Side-chain changes in a nanobody against a sigma-70 region 2 domain protein

A surface that mixes oily and charged side chains poses a double problem: a binder must cover the nonpolar groups while offering the charged ones partners to replace the water it displaces. The site here was of that kind, a largely helical face of an RNA polymerase sigma-70 region 2 domain-containing protein from Amnibacterium flavum. All structures were computer models, and all effects on binding were estimated from them, not measured.

Target sequence: MIRVSLRRVAPVPGRVLPHQPLDQLVVLIADGNRAALSQFYDRTAPRVLALVRGSLADDRHCESIAEAVFLEVWRNAGRYDPRAGEPLAWVLTLAREEVTARLSDSERNNGSPTR

Starting nanobody (VHH) sequence: QVQLQESGGGLVQAGGSLRLSCAASGSIDDLWSAGWYRQAPGKQRELVAHSGMFGNLNYADSVKGRFTISRDNAKNTVYLQMNSLKPEDTAVYYCNAKYFRSRGGSEDYWGQGTQVTVSS

The two are predicted to dock like this:
């Protein structure tokens, strides 16, 4: 017989406890919990947006890049390894990768030799 | 397996209003994000309004203050309220919606479009 031993019931499907540790939010996101993604966004998006803005001259792309970053969080939360670093560092790595991909596409389109 | 159908377009005098609807049917999960795009003859399709998954709203500069995107999750419908319409708003309007997938990622769907024509 399995008993829930937490003071509050462990995450009910579709519910997230207030102030969950970020690594617990990533576990819940990996299980398809959208409220956990929302809390993770609220607590990490300011740092993601700061990194993206600092990397780009044009503010118009920052929201699109942030959406792509949190889509990657949604897709890849099951692959997150807490031994490799903190969740904030992980999402900032995803943000750097997304910025790099966007800048590489821009350079390829604008700087390609004529041939 | 989602189908999007726009409605609410038509002919309207400059200064008038229209409300576009984008109804989703099929195998629907929760909405990730939604947007309205438009394409005038001879022009590229452009973003008009976007509603992100976290409540963030973005509008093209040309429509700020006149257009409002909203949604009704119970009806699986996304709206574009268009006020103070100008002849420059004449275009085919398309809705775009992205939905969650249980295996991660999102699926991107487009409607077939609804014509908006604003006469002088």
């Amino acid at each position: 017989m399995i008993r829930v031993s937490l003071r509050r019931v462990a995450p009910v499907p579709g519910r997230v406890l207030p102030h969950q540790p970020l690594d617990q939010l990533v576990v819940l996101i990996a299980d398809g919990n959208r409220a956990a993604l929302s809390q993770f966004y609220d607590r990490t998006a300011p740092r993601v947006l700061a990194l993206v803005r600092g990397s780009l001259a044009d503010d118009r792309h920052c929201e699109s890049i942030a959406e792509a970053v949190f889509l990657e969080v949604w897709r890849n939360a099951g692959r997150y390894d807490p031994r490799a670093g903190e969740p904030l560092a992980w999402v900032l790595t995803l943000a750097r990768e997304e910025v790099t991909a966007r800048l590489s596409d821009s350079e390829r389109n604008n700087g390609s030799p004529t041939r | 397996q989602v189908q999007l159908q726009e409605s609410g377009g038509g002919l309207v005098q400059a200064g008038g209003s229209l409300r576009l609807s984008c109804a989703a049917s099929g195998s629907i999960d929760d909405l990730w994000s939604a947007g309205w795009y438009r394409q005038a003859p001879g022009k590229q399709r452009e973003l008009v309004a976007h509603s992100g998954m976290f409540g963030n709203l973005n509008y093209a500069d040309s429509v700020k203050g006149r257009f409002t995107i909203s949604r009704d999750n119970a009806k699986n419908t996304v709206y574009l309220q268009m006020n103070s319409l100008k002849p420059e708003d004449t275009a085919v309007y398309y809705c775009n919606a992205k939905y969650f997938r249980s295996r991660g990622g999102s699926e991107d769907y487009w409607g077939q479009g609804t014509q908006v024509t604003v006469s002088s």

Residues are numbered sequentially along each chain, not by an antibody convention. At the start, the binder's Trp32, Met53, Phe54 and Phe100 covered a patch formed by the target's Leu37, Tyr41, Phe70, Leu71 and Trp74. The binder's Asp29 and Asp30 made salt bridges with target Arg34, while its His50 and Asn56 hydrogen-bonded to target Glu67 and Glu63, respectively. Each variant was made from, and compared with, the best design so far, called the reference. Changes always refer to the binder.

1. F54S, in CDR2, ranked worse than the starting design. Phe54 had rested against the target's Leu37, Ser38 and Tyr41; with serine, the model could not place the binder reliably. A small hydroxyl side chain probably left this mostly nonpolar surface uncovered. The change was dropped.

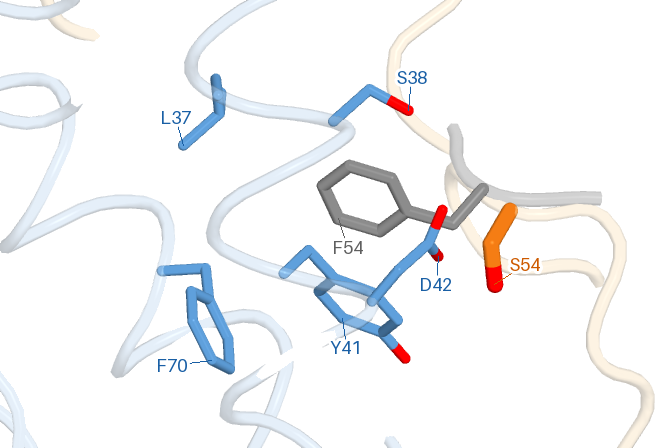
F54S near target Leu37, Ser38, Tyr41, Asp42 and Phe70, with the old side chain in gray, the new one in orange and target residues in blue. Here and below, any dashes link polar atoms that lie close in one sampled model; a bond that most other predictions lack is treated as absent in the text.

2. With M53V, also in CDR2, computed binding went up. Met53 had touched target Leu37. In an adjusted pose, Val53 lay against target Glu67 and hydrogen-bonded to it through the backbone, while binder Asn56 lost its bond to Glu63. The shorter, branched side chain may have let the loop settle closer to Glu67. This variant became the reference.

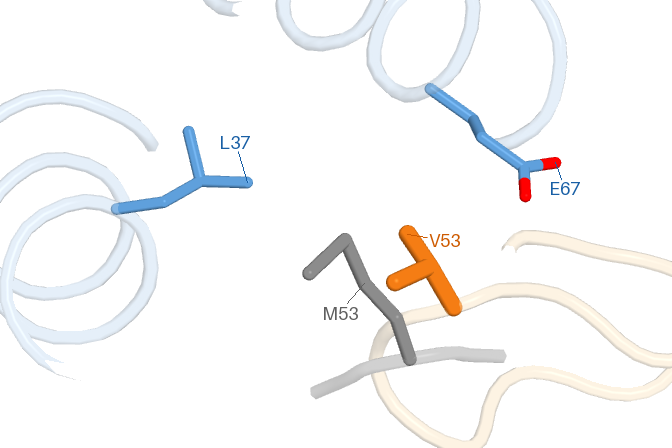
M53V with target Leu37 and Glu67.

3. W32D, in CDR1, ranked far worse. The indole of Trp32 had spanned the target's Leu37, Phe70, Leu71 and Trp74, and no dependable complex emerged without it. Aspartate is short and costly to strip of water, which presumably made it a poor match for that patch.

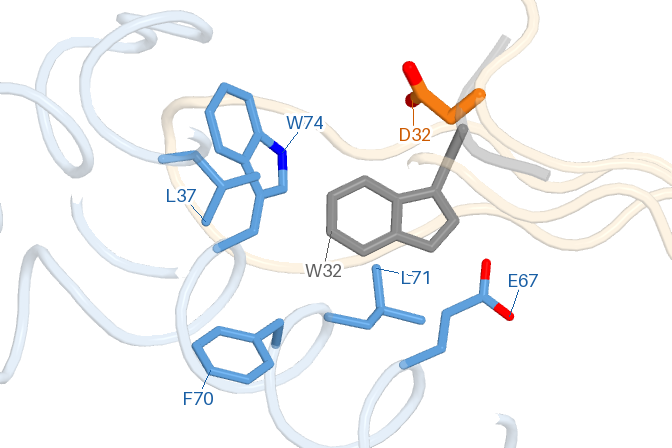
W32D, with the variant laid onto the earlier design's pose, beside target Leu37, Glu67, Phe70, Leu71 and Trp74.

4. W32I was expected to be a much weaker binder than the reference. Isoleucine kept the position nonpolar, yet the binding mode was again uncertain. Hydrophobicity alone therefore seemed insufficient; the patch probably needed the breadth of the flat indole ring. Trp32 stayed.

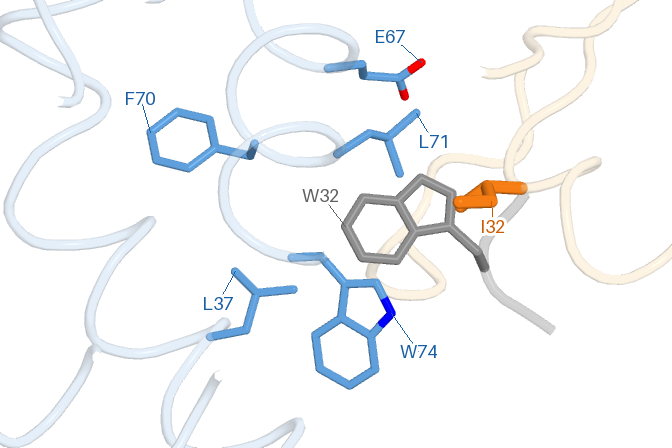
W32I with target Leu37, Glu67, Phe70, Leu71 and Trp74.

5. For S106T, in CDR3, predicted binding was greatly improved. Ser106 had only grazed target Arg75, and threonine grazed both Arg75 and Leu71. The clearer gains lay elsewhere: binder Trp32 formed a hydrogen bond to target Glu67, and the backbone of binder Gly105 formed one to Trp74. Threonine keeps the hydroxyl but restricts the backbone more, so it may have steadied the loop. S106T joined M53V in the reference.

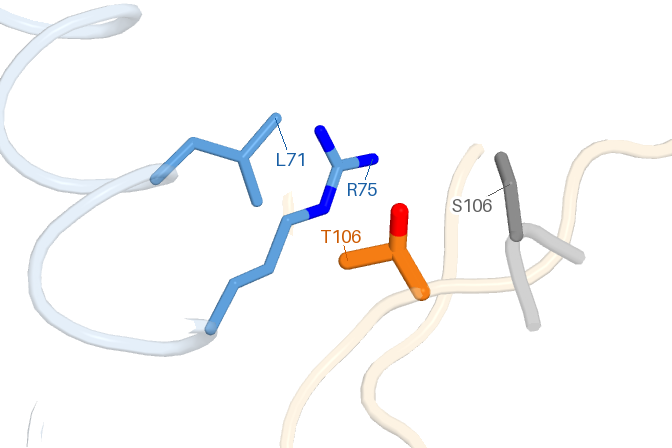
S106T, with the old binder laid onto the new pose, beside target Leu71 and Arg75.

6. The pair W32D/K98F lowered computed binding. Asp32 gave up the tryptophan's hydrophobic contacts and its bond to target Glu67, instead forming a salt bridge with Arg34, which binder Asp30 no longer made. In CDR3, Lys98 had had no consistent partner, whereas Phe98 reached target Leu71. The repositioned binder also gained contacts through Val53, Phe54 and Phe100, but these apparently did not repay the loss of the indole. Neither change was kept.

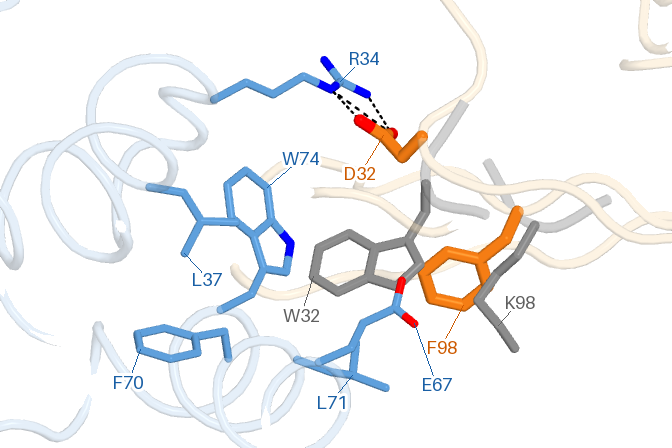
W32D/K98F with target Arg34, Leu37, Glu67, Phe70, Leu71 and Trp74.

7. S33A, in CDR1, ranked far below the reference. Serine and alanine alike only brushed target Glu67, but the binder moved. Its Asp29 and Asp30 lost their salt bridges to Arg34 and its Trp32 left Leu37, although new contacts formed through Leu31 and the backbones of Asp30 and Val53. Since the change removed only a hydroxyl, that group may have helped hold CDR1 in shape.

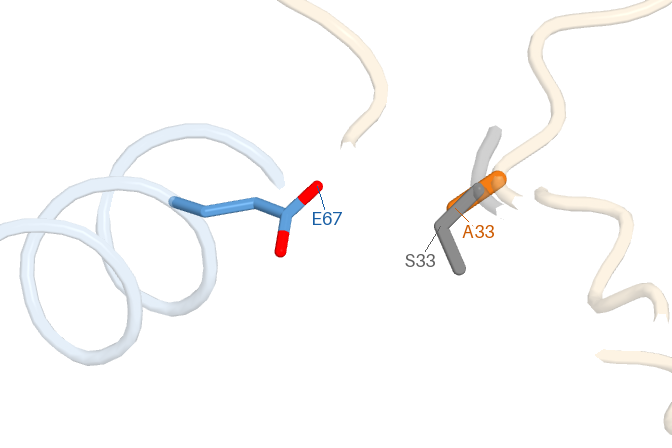
S33A, with the old binder laid onto the new pose, beside target Glu67.

8. W32D alone, now in the Thr106 background, sharply reduced predicted binding. Trp32 had supplied both nonpolar cover and a hydrogen bond to target Glu67, and the aspartate variant found no settled position. Variant 6, built on the same reference, had suffered less, suggesting that Phe98 partly compensated by covering Leu71.

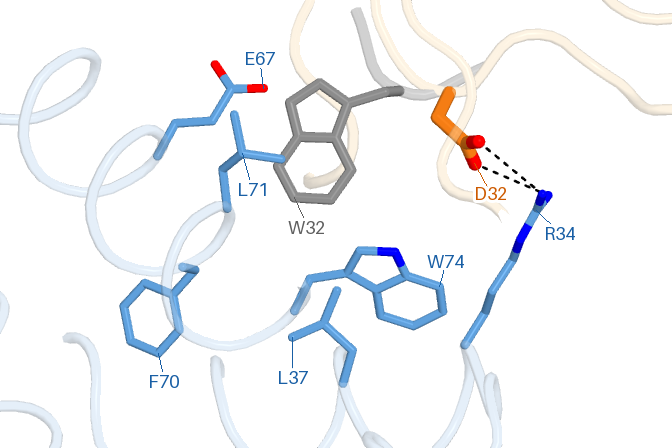
W32D with target Arg34, Leu37, Glu67, Phe70, Leu71 and Trp74.

9. N58K/F100M was expected to be a stronger binder. In CDR2, Asn58 had skimmed target Arg60, and Lys58 skimmed His61 instead. In CDR3, the flexible Met100 kept the phenylalanine's contacts with target Arg34 and Trp74 but not with Leu37. As the pose adjusted, binder Thr106 gained a hydrogen bond to Arg75, while Asp29 lost its salt bridge to Arg34 and Trp32 drew away from Trp74. The benefit could not be assigned to either change, and both entered the reference.

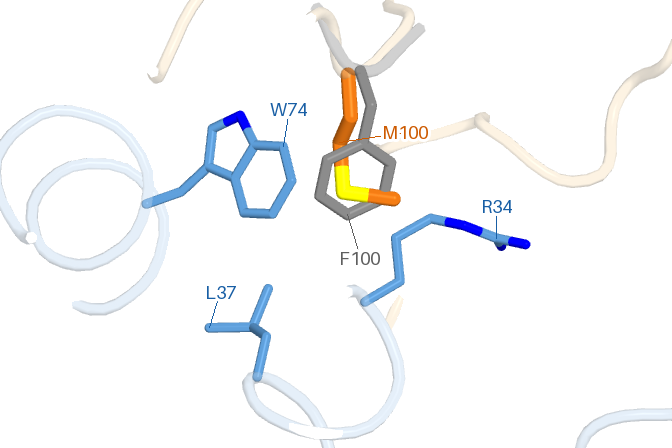
F100M, with the old binder laid onto the new pose, beside target Arg34, Leu37 and Trp74.

10. With F54S/G105Q, computed binding went down steeply. In the reference, Phe54 covered the target's Leu37, Tyr41 and Phe70, and the Gly105 backbone bonded to Trp74. The variant could not be docked with any certainty. Loss of the ring probably contributed, as in variant 1, but the glutamine's share was unknown.

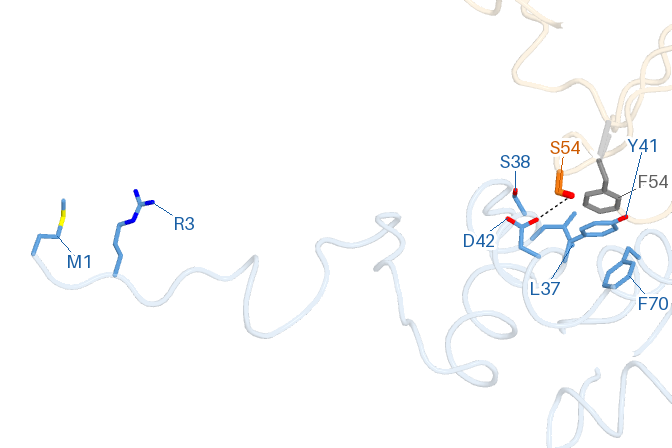
F54S with target Met1, Arg3, Leu37, Ser38, Tyr41, Asp42 and Phe70.

11. V53M/G105S left predicted binding essentially unchanged. Val53, which by now lay against target Arg3, gave way to a methionine touching Arg34. Ser105 preserved the backbone bond to Trp74, and binder His50 pressed against Glu67 in the altered pose. Either valine's earlier advantage depended on its background or the two changes offset each other. The reference stood.

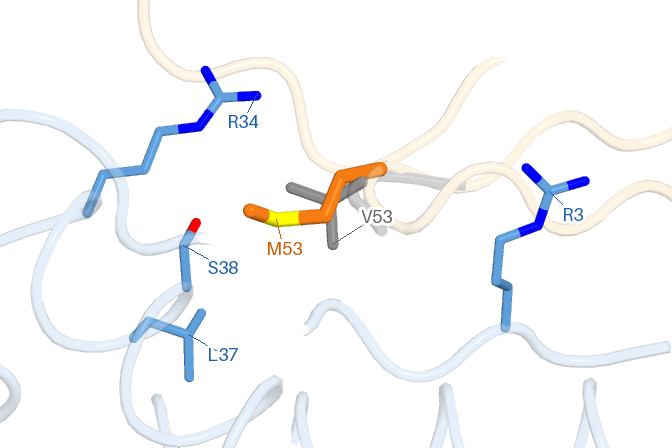
V53M with target Arg3, Arg34, Leu37 and Ser38.

12. W32D, applied to the reference carrying Lys58 and Met100, ranked far worse. Asp32 formed a salt bridge with target Arg34 in place of the tryptophan's contacts with Leu37, Glu67, Phe70 and Leu71. The binder shifted, bringing its His50 and Val53 against Glu67 and removing a close approach between its Lys98 and the like-charged target Arg75. Even these favorable electrostatic changes seemed no substitute for the buried ring.

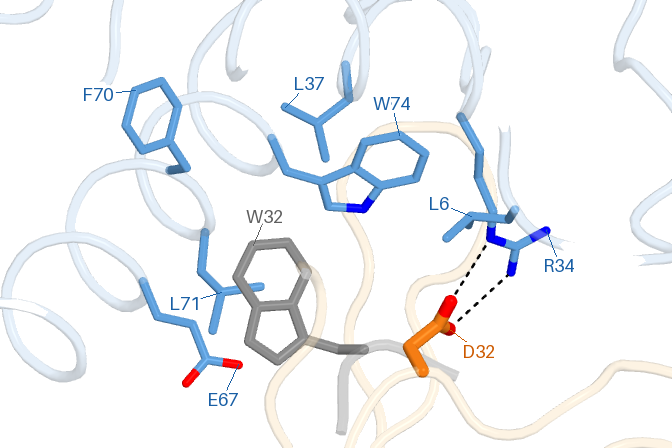
W32D with target Leu6, Arg34, Leu37, Glu67, Phe70, Leu71 and Trp74.

13. R103L, in CDR3, was expected to be a far weaker binder. Neither arginine nor leucine held a lasting contact with the target, so direct interactions did not explain the result. The binder nevertheless moved, separating its Lys98 from target Arg75 but breaking the hydrogen bonds from Trp32 to Glu67 and from Thr106 to Arg75. Arg103 may have supported the loop's conformation, and it was retained.

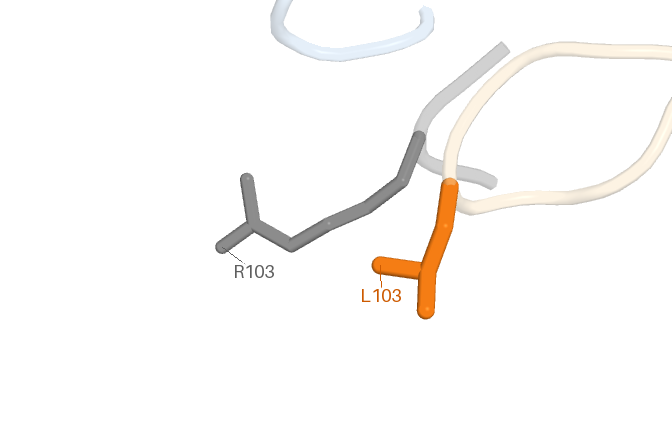
R103L, with no target residue close enough to be drawn.

14. Under V53D, computed binding went down. Valine had leaned on target Arg3, but aspartate formed no salt bridge there and merely brushed Glu67, another acid. Binder Phe54 traded Phe70 for Ser38, and Trp32 lost Leu37. Valine and methionine had both been accommodated here, so a negative charge probably disturbed the neighboring nonpolar contacts.

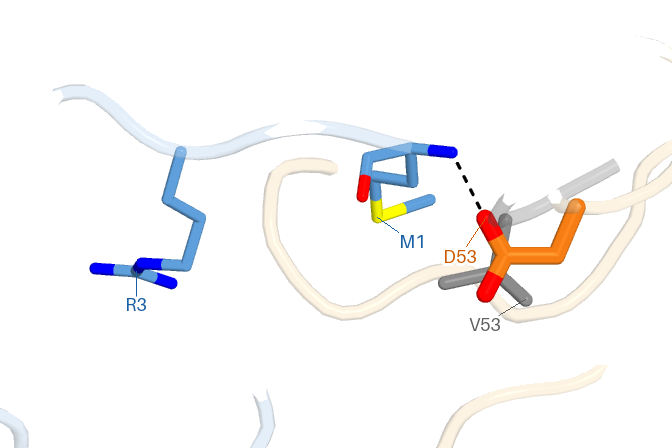
V53D with target Met1 and Arg3.

15. For W32D/R103L, predicted binding was greatly reduced. The variant lacked both the indole that met target Leu37, Glu67, Phe70 and Leu71 and the noncontacting arginine, and it yielded no trustworthy pose. Each change had been very costly alone on this reference, and neither rescued the other.

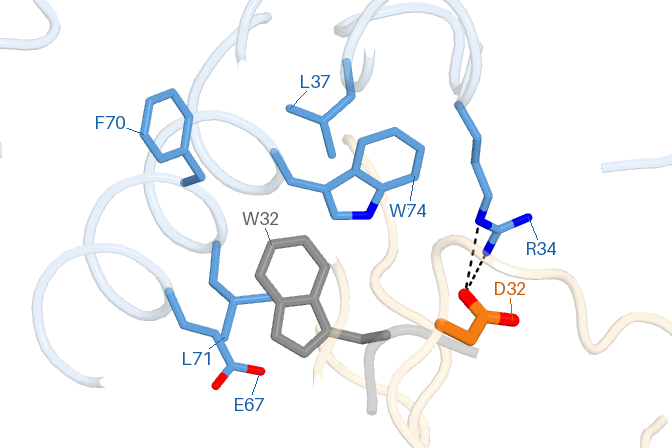
W32D with target Arg34, Leu37, Glu67, Phe70, Leu71 and Trp74.

16. H50N/G105P ranked much worse. His50, in CDR2, had hydrogen-bonded to target Glu67, and the Gly105 backbone to Trp74; the variant's placement was unresolved. The shorter asparagine might not have reached the glutamate, while proline lacks a backbone NH and constrains a loop. Either change could have been responsible.

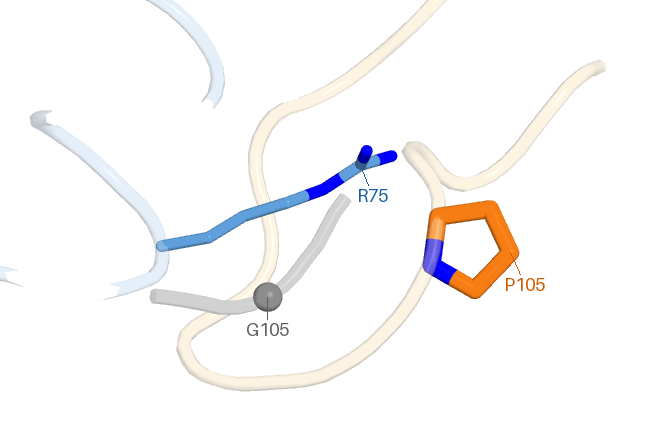
G105P, with the variant laid onto the earlier design's pose, beside target Arg75.

17. G52I, in CDR2, brought a large fall in computed binding. Like the glycine, Ile52 made only glancing contact with target Glu67. The binder was displaced, however: its Asn56 lost a hydrogen bond to Glu67, its Phe54 slid from Phe70 to Ser38, and its Lys98 left Arg75. The loop probably had no room for a branched side chain, or needed glycine's flexibility.

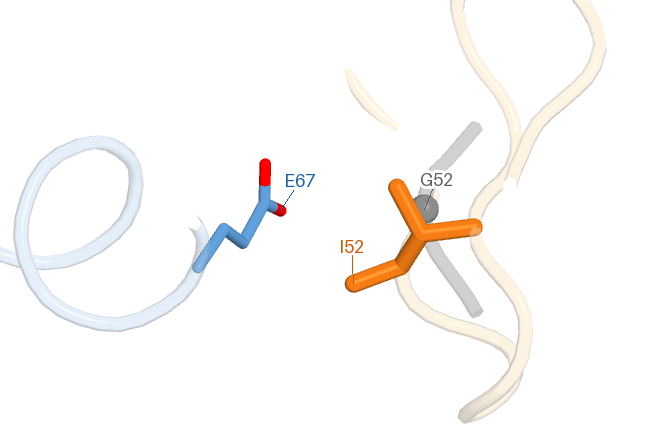
G52I with target Glu67.

18. S33N was expected to bind much more weakly. Asparagine, like serine, scarcely met target Glu67. The pose changed, parting binder Lys98 from Arg75 and costing the hydrogen bonds from Trp32 to Glu67 and from Thr106 to Arg75. Since alanine had also fared badly, this position seemed to need serine's particular combination of small size and a hydroxyl.

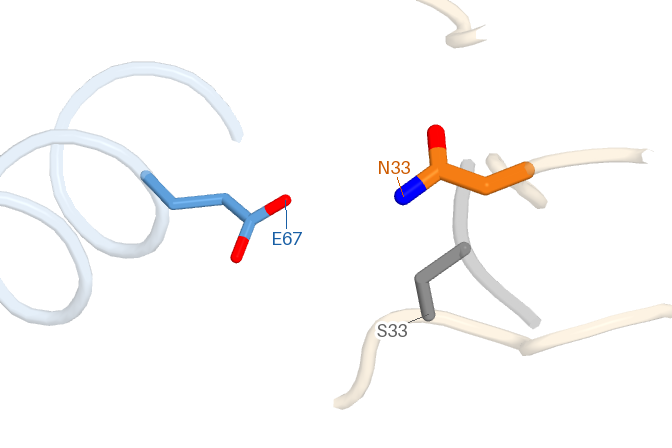
S33N with target Glu67.

19. G104W, in CDR3, ranked far worse. Gly104 had sat lightly against the target's Trp74 and Arg75, and with tryptophan the model produced no convincing complex. The large ring may have crowded those residues or prevented a turn that glycine allowed. The reference was kept.

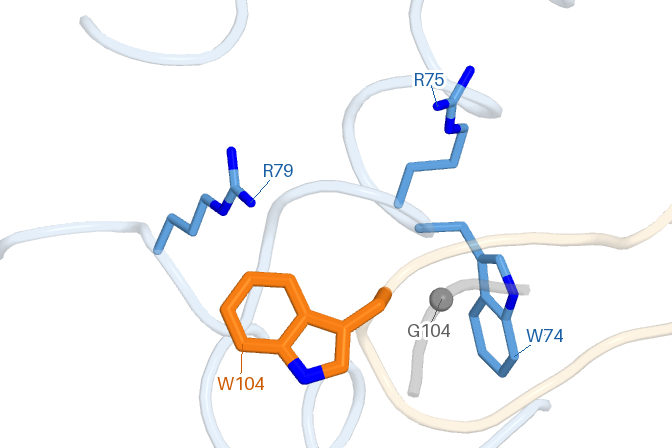
G104W with target Trp74, Arg75 and Arg79.

The best design overall was variant 9, which carried M53V/N58K/F100M/S106T. It ranked far better than the start, although confidence in its predicted interface was only moderate.

Final sequence: QVQLQESGGGLVQAGGSLRLSCAASGSIDDLWSAGWYRQAPGKQRELVAHSGVFGNLKYADSVKGRFTISRDNAKNTVYLQMNSLKPEDTAVYYCNAKYMRSRGGTEDYWGQGTQVTVSS

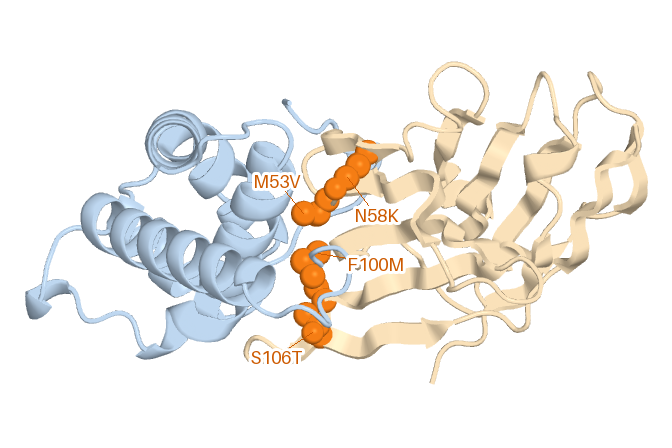
The whole final complex, with the target in pale blue, the binder in pale orange and the side chains that differ from the start as orange spheres.

The predictions favored a binder with broad aromatic side chains over the target's Leu37, Tyr41, Phe70 and Leu71: tryptophan at binder position 32 and phenylalanine at 54. Around this core, target Glu67 took hydrogen bonds from binder Trp32, His50 and Asn56. Target Arg34 paired with the charge of Asp30 and the backbone of Asp29, and Met100 lay against Arg34 and Trp74. In CDR3, the Gly105 backbone bonded to target Trp74, and threonine, preferred over serine at 106, bonded to Arg75. Position 53 suited a nonpolar residue such as valine. Lys58 was favored only as tested with Met100, and Lys98 remained near the like-charged Arg75, a possible weakness.

The models argued against shrinking either aromatic anchor, placing aspartate at 32 or 53 even with a target arginine nearby, and putting bulky residues in place of Gly52 or Gly104. They also favored keeping Ser33 and Arg103, which had little or no contact with the target but appeared to keep the contacting residues in position.